Biochemist: The target is single-stranded DNA-binding protein from a Bacillota bacterium.

Target sequence: MILSNEVIISGKLEKILLHPDVKKRCKLFISQSLNKGKINKDDELRNVFIIIIDLNNLKEKELLKKDSYIKIIGEIESIHDLYINGAEDEFAIRPKVIERIEI

Starting minibinder: SEEEERAVEREIDRLVREGNVDAIVDFALGYGGVPPNEDEEGEEEPPEWQEVTVEDLIEYVQYLRNRALRLGPEELRAYLRRIYRRYLRRRAR

Folding the sequences together gives this model.
Amino acid sequence: MILSNEVIISGKLEKILLHPDVKKRCKLFISQSLNKGKINKDDELRNVFIIIIDLNNLKEKELLKKDSYIKIIGEIESIHDLYINGAEDEFAIRPKVIERIEI
Amino acid sequence: SEEEERAVEREIDRLVREGNVDAIVDFALGYGGVPPNEDEEGEEEPPEWQEVTVEDLIEYVQYLRNRALRLGPEELRAYLRRIYRRYLRRRAR
């Protein structure tokens, strides 16, 4: 049994960047609204997460339409072990489940 | 390194011997795949992430799957070696 390492993240898929060499590796830009109760003024507060992820099969890829909402369940991976120069606000996830959320 | 290259050569031999199309595609995607145009391209291309669509991702898989299904063992081995050698040249930058 390994130590606990589980992350669940969902949000709107804003865009996809493909790694220049490792073509199963993507950056997913996922946004989340932070406005509680939808009682906001003009500007919406939101998170934008940049997630580095290897997509293992065609089924996972087919879910990734821009502007759709997706949910990712997986484990955080060290960017150092992936030989990736990541920014401070980027992190890698090894996916267990990727699914589309219907709104 | 020479050890990494020998390991990759053994993996290529295994992939060709076993003929598992999904595993072959996964190997190719890990090393970048060969573009549809087989000309030599981007010798000093800087590394940069490209914005893509879901259709682009599917197209990469479909292309590689078709190549894996159509090539005989000798051709497939040569193809996978070319993919890896191209990856090494680009990674060295």
């Amino acid at each position: 049994m390994i130590l606990s390492n589980e992350v669940i993240i969902s949000g709107k898929l804003e865009k996809i960047l493909l790694h220049p060499d490792v073509k199963k590796r993507c950056k997913l830009f996922i946004s989340q609204s932070l406005n509680k109760g939808k009682i906001n003024k003009d500007d919406e507060l939101r998170n934008v997460f940049i997630i580095i992820i290897d997509l293992n099969n065609l089924k996972e890829k087919e879910l990734l339409k821009k502007d759709s909402y997706i949910k990712i369940i997986g484990e955080i991976e060290s960017i150092h072990d992936l030989y990736i120069n990541g920014a401070e606000d980027e992190f890698a996830i090894r996916p267990k489940v990727i699914e589309r959320i219907e709104i | 390194s020479e050890e990494e290259e020998r390991a990759v050569e053994r993996e290529i031999d295994r992939l060709v011997r076993e003929g598992n199309v999904d595993a072959i595609v996964d190997f190719a995607l890990g090393y970048g795949g060969v573009p549809p145009n087989e000309d030599e391209e981007g010798e000093e291309e800087p590394p940069e992430w490209q914005e893509v669509t879901v259709e682009d991702l599917i197209e990469y898989v479909q292309y590689l799957r078709n190549r894996a299904l159509r090539l005989g063992p000798e051709e497939l081995r040569a193809y996978l070696r070319r993919i890896y050698r191209r990856y090494l040249r680009r990674r060295a930058r």

Structural biologist: Every structure and binding effect we discuss is predicted, and none is measured.

Biochemist: What does Val54Gln do in the binder's third helix?

Structural biologist: Predicted binding is essentially unchanged, so valine stays. Both side chains rest against target Glu62, Leu64 and Lys65. Glutamine adds hydrogen bonds to the backbone of target Lys61 and Glu62, which may only repay the cost of shedding its water.

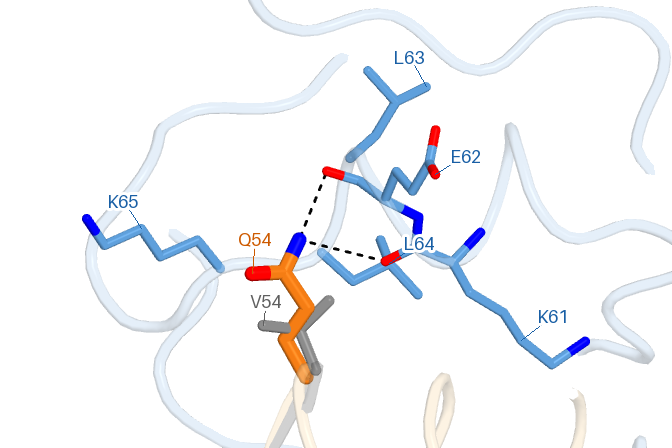
Val54Gln beside target Lys61, Glu62, Leu64 and Lys65, with the old side chain gray, the new one orange and target residues blue. Only one of the repeated predictions is pictured each time, with dashes for its possible hydrogen bonds; the text goes by what most predictions agree on, which may be fewer bonds.

Biochemist: And Arg90Ser, in the fourth helix?

Structural biologist: That variant is predicted to bind worse. Arginine lies against target Asp21 and forms a salt bridge with it. Serine offers just a hydrogen bond, probably a poor replacement for the charge pair.

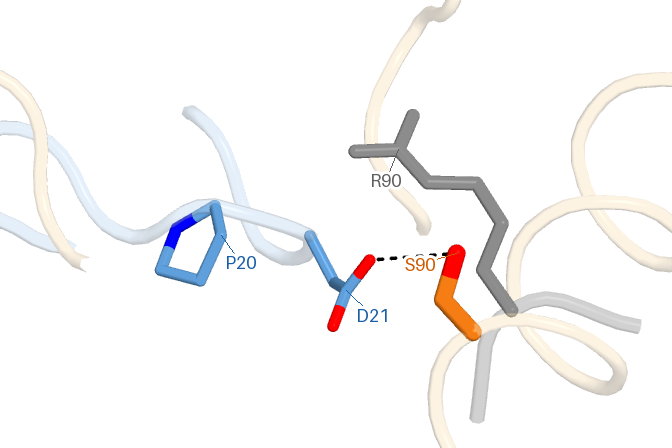
Arg90Ser with target Pro20 and Asp21.

Biochemist: What about Glu51Lys, in the loop before the third helix?

Structural biologist: It is expected to hurt badly. Glutamate sits against target Lys15 and Leu17, whereas the lysine variant cannot be placed reliably on the target. Repulsion from Lys15 could contribute, but there are no dependable new contacts to inspect.

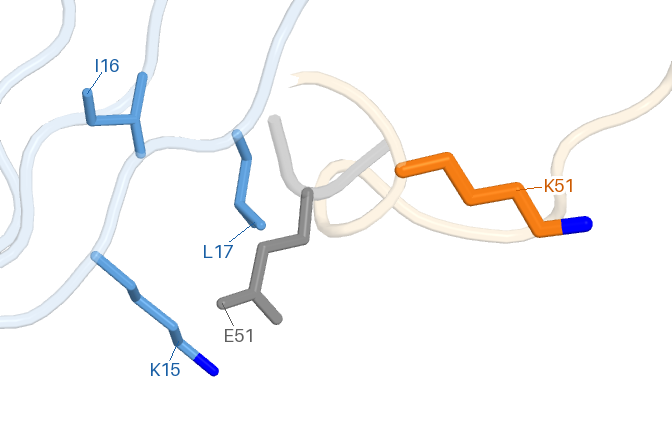
Glu51Lys overlaid on the earlier design's pose, near target Lys15, Ile16 and Leu17.

Biochemist: How does Val61Tyr fare in the third helix?

Structural biologist: Predicted binding is improved, and this variant becomes the parent sequence. Like valine, tyrosine contacts target Leu58 and Lys61, and its ring may cover their nonpolar carbons more fully. Binder Arg91 also gains a contact with target Tyr83.

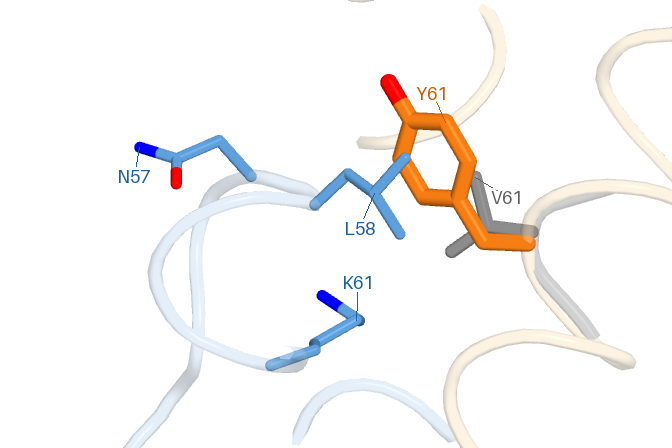
Val61Tyr with target Asn57, Leu58 and Lys61.

Biochemist: And its neighbor, Tyr60Arg?

Structural biologist: This substitution is expected to help, and it joins the parent sequence. Tyrosine only grazes target Leu18, while arginine settles against it. That packing may outweigh bringing a positive charge near target Lys23, though the contacts are an incomplete explanation, since others disappear. Binder Leu29 loses a backbone hydrogen bond to target Lys24, and binder Arg90 and Arg91 lose their packing against target Asp21 and Tyr83, respectively.

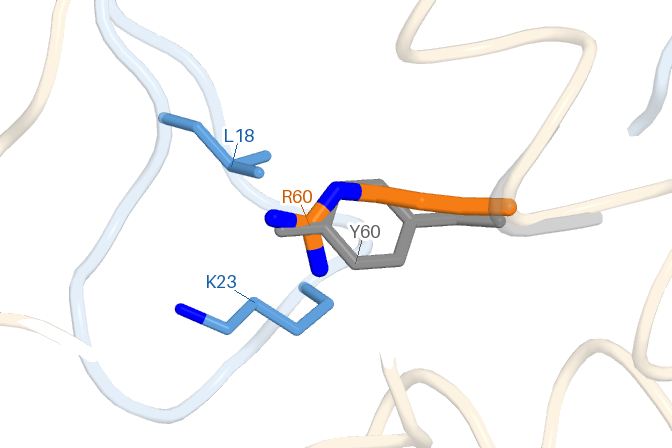
Tyr60Arg with target Leu18 and Lys23.

Biochemist: What happens with Glu51Asp?

Structural biologist: Predicted binding is sharply reduced. Glutamate's contacts with target Lys15 and Leu17 give way to an uncertain binding arrangement. Aspartate keeps the charge but is one carbon shorter, which suggests that reach or shape matters here.

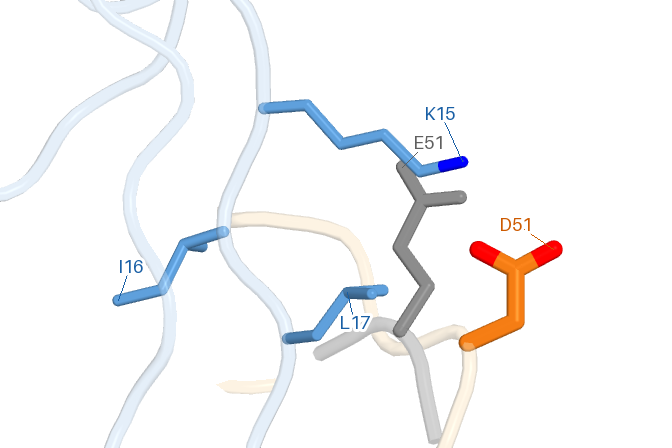
Glu51Asp with target Lys15, Ile16 and Leu17.

Biochemist: And Pro47Asp, earlier in that loop?

Structural biologist: It is superior by the score and is carried forward. Either residue only brushes target Pro20, so the contacts don't explain the gain. A freer backbone or extra negative charge near a lysine-rich surface might contribute.

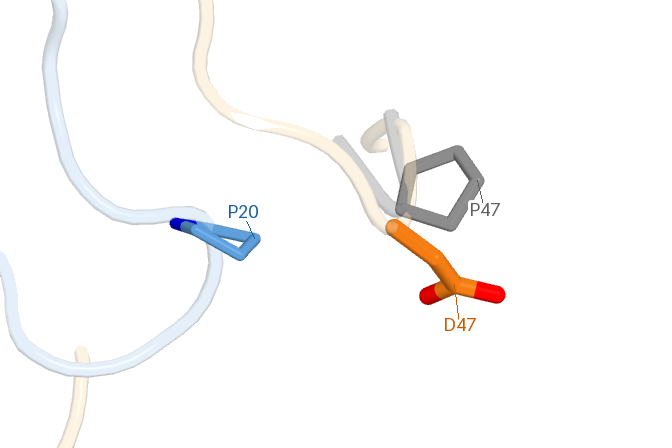
Pro47Asp near target Pro20.

Biochemist: What does Leu29Phe do in the second helix?

Structural biologist: The variant is predicted to bind far worse. Leucine lies against target Lys23, and their backbones share a hydrogen bond. Phenylalanine still touches Lys23 and reaches target Lys61, but that bond is gone, as is binder Leu57's contact with target Cys26. The bulkier ring may push the surfaces out of alignment.

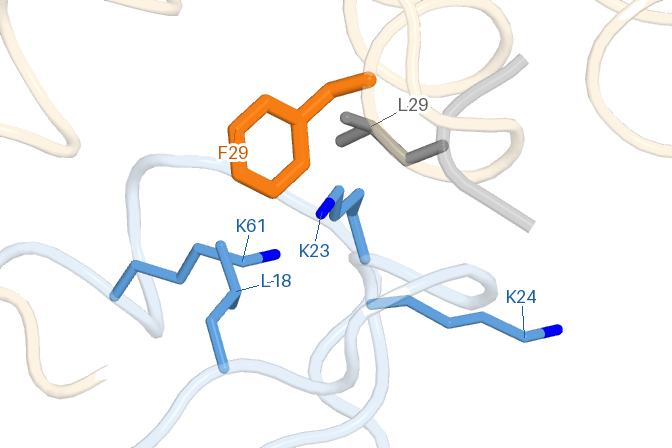
Leu29Phe among target Leu18, Lys23, Lys24 and Lys61.

Biochemist: How does Glu51Lys fare in the current parent sequence?

Structural biologist: Again it is far inferior by the score. Without glutamate against target Lys15 and Leu17, no trustworthy arrangement emerges, even with the substitutions adopted since.

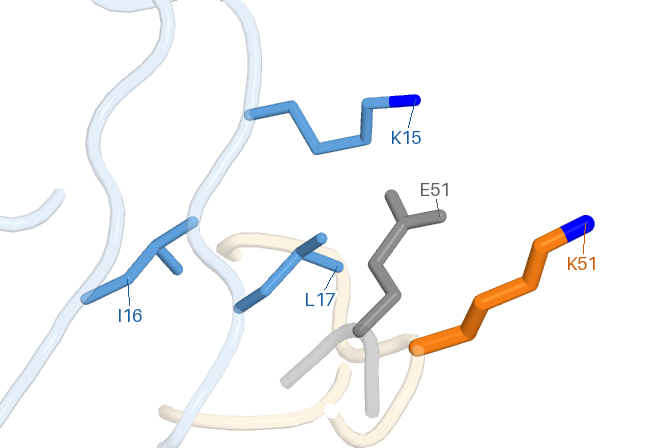
Glu51Lys with target Lys15, Ile16 and Leu17.

Biochemist: What about Arg90Val?

Structural biologist: Predicted binding is reduced. In the parent sequence, arginine forms a salt bridge with target Asp21 and a hydrogen bond to the backbone of target Pro20. Valine's side chain can make neither and scarcely reaches Asp21, which also loses its contact with binder Tyr87.

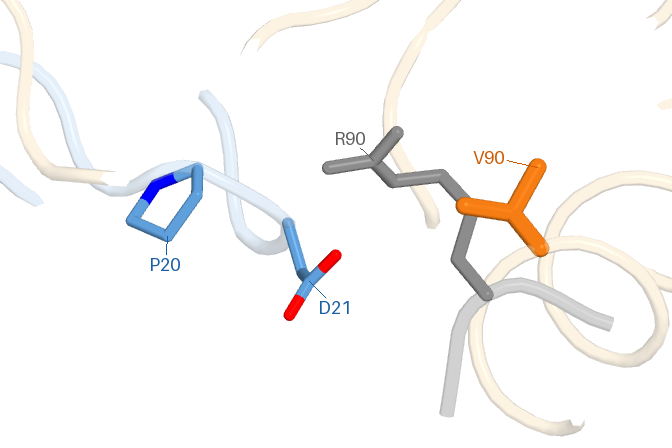
Arg90Val beside target Pro20 and Asp21.

Biochemist: And Gln62Asp, in the third helix?

Structural biologist: It is about level by the score, so glutamine remains. Both residues merely skim target Leu58, probably too lightly to matter.

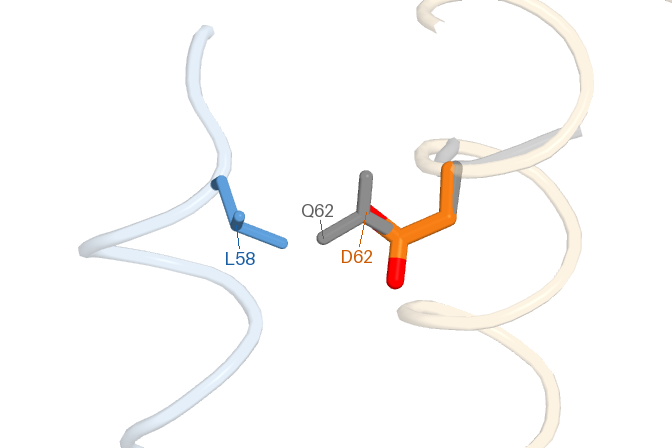
Gln62Asp near target Leu58.

Biochemist: What comes of the loop substitution Glu48Gln?

Structural biologist: It is predicted to bind about as well, and the parent sequence stands. Either side chain has only glancing contact with target Leu18 and Pro20, so this particular charge seems dispensable.

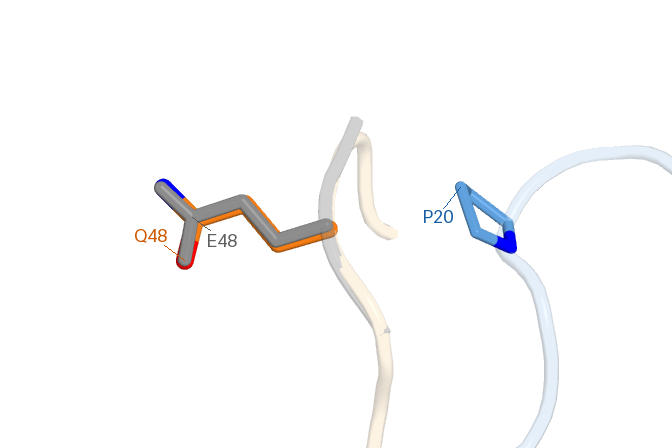
Glu48Gln near target Pro20.

Biochemist: And Asp26Arg, in the second helix?

Structural biologist: That is expected to hurt. Aspartate's salt bridge with target Lys24 is exchanged for arginine leaning on target Asn56. The new contact apparently cannot make up for the lost attraction between opposite charges.

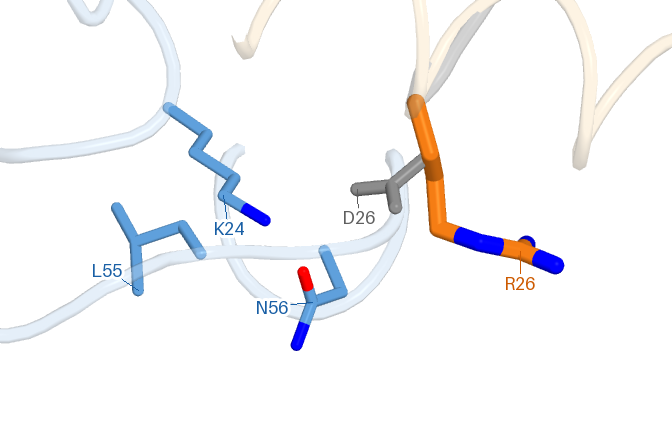
Asp26Arg with target Lys24, Leu55 and Asn56.

Biochemist: What does Arg90Glu do?

Structural biologist: The variant is inferior by the score. Glutamate hardly meets target Asp21, and both the salt bridge and the hydrogen bond to target Pro20 vanish. Binder Tyr87 also loses Asp21, although binder Leu29 gains contact with target Lys24. Serine, valine and glutamate all lack arginine's reach and positive charge, the likely common cause.

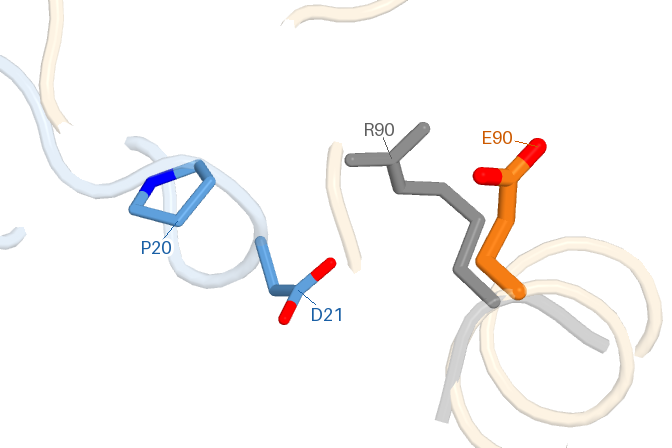
Arg90Glu beside target Pro20 and Asp21.

Biochemist: How does Val54Gln fare in the current parent sequence?

Structural biologist: Predicted binding is again about unchanged, and valine stays. Glutamine preserves the contacts with target Glu62, Leu64 and Lys65 and bonds to the backbone of target Lys61 and Glu62, while binder Leu29 picks up target Lys24. Extra contacts need not mean better predicted binding.

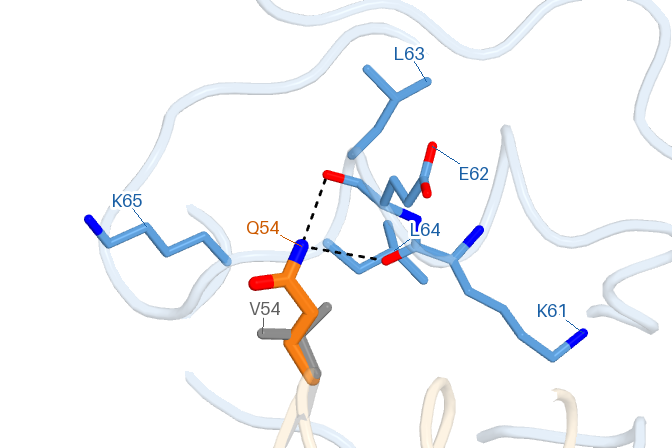
Val54Gln with target Lys61, Glu62, Leu64 and Lys65.

Biochemist: And Gly33Gln, in the loop after the second helix?

Structural biologist: It is predicted to bind worse. Both residues make only marginal contact with target Lys23. Elsewhere, binder Leu29 gains a backbone hydrogen bond with target Lys24, while binder Arg90 loses its bond to target Pro20. The local contacts give no explanation, though glycine may allow a loop shape that glutamine resists.

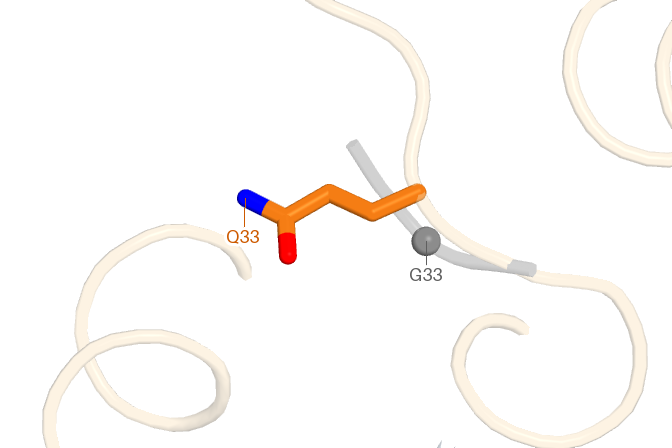
Close-up of Gly33Gln in the binder.

Biochemist: What about Glu51Ile?

Structural biologist: Predicted binding is greatly reduced. Isoleucine might seem suited to target Leu17, but once it replaces the glutamate lying against that residue and target Lys15, the binder's placement becomes unreliable. Taken with lysine and aspartate, this suggests the position needs both glutamate's length and its charge.

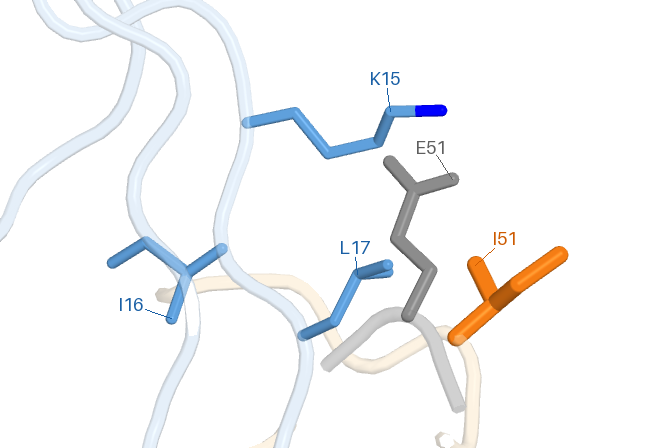
Glu51Ile with target Lys15, Ile16 and Leu17.

Biochemist: Which design is best overall?

Structural biologist: The one carrying Pro47Asp, Tyr60Arg and Val61Tyr. It is predicted to bind far better than the starting design, with a confidently modelled interface.

Final sequence: SEEEERAVEREIDRLVREGNVDAIVDFALGYGGVPPNEDEEGEEEPDEWQEVTVEDLIERYQYLRNRALRLGPEELRAYLRRIYRRYLRRRAR

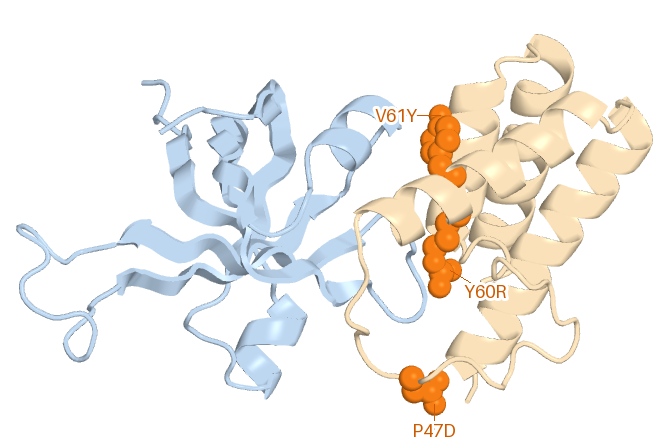
The final complex, with the target pale blue, the binder pale orange and side chains that differ from the start as orange spheres.

Biochemist: What does this target want from a binder?

Structural biologist: The predictions favor binder Glu51 against target Lys15 and Leu17, and binder Leu29 fitted closely to target Lys23. They favor complementary charges, with binder Asp26 facing target Lys24 and binder Arg90 facing target Asp21. They also prefer arginine at binder position 60 against target Leu18, tyrosine at 61 against target Asn57, Leu58 and Lys61, and aspartate over proline at 47.

Other modelled contacts are untested by substitution. Binder Trp49 lies across target Leu17 to Pro20 and Arg25 to Lys27, and binder Gly32, Gln50 and Val52 pair their backbones with target Asp21, Leu18 and Ile16, respectively. Binder Leu57 and Ile58 supply nonpolar packing, and binder Glu45 forms a salt bridge with target Lys23.

In the binder, the predictions argue most strongly against replacing Glu51, even with aspartate, or enlarging Leu29 to phenylalanine. They also disfavor breaking the salt bridges of Asp26 and Arg90, or putting glutamine in place of Gly33.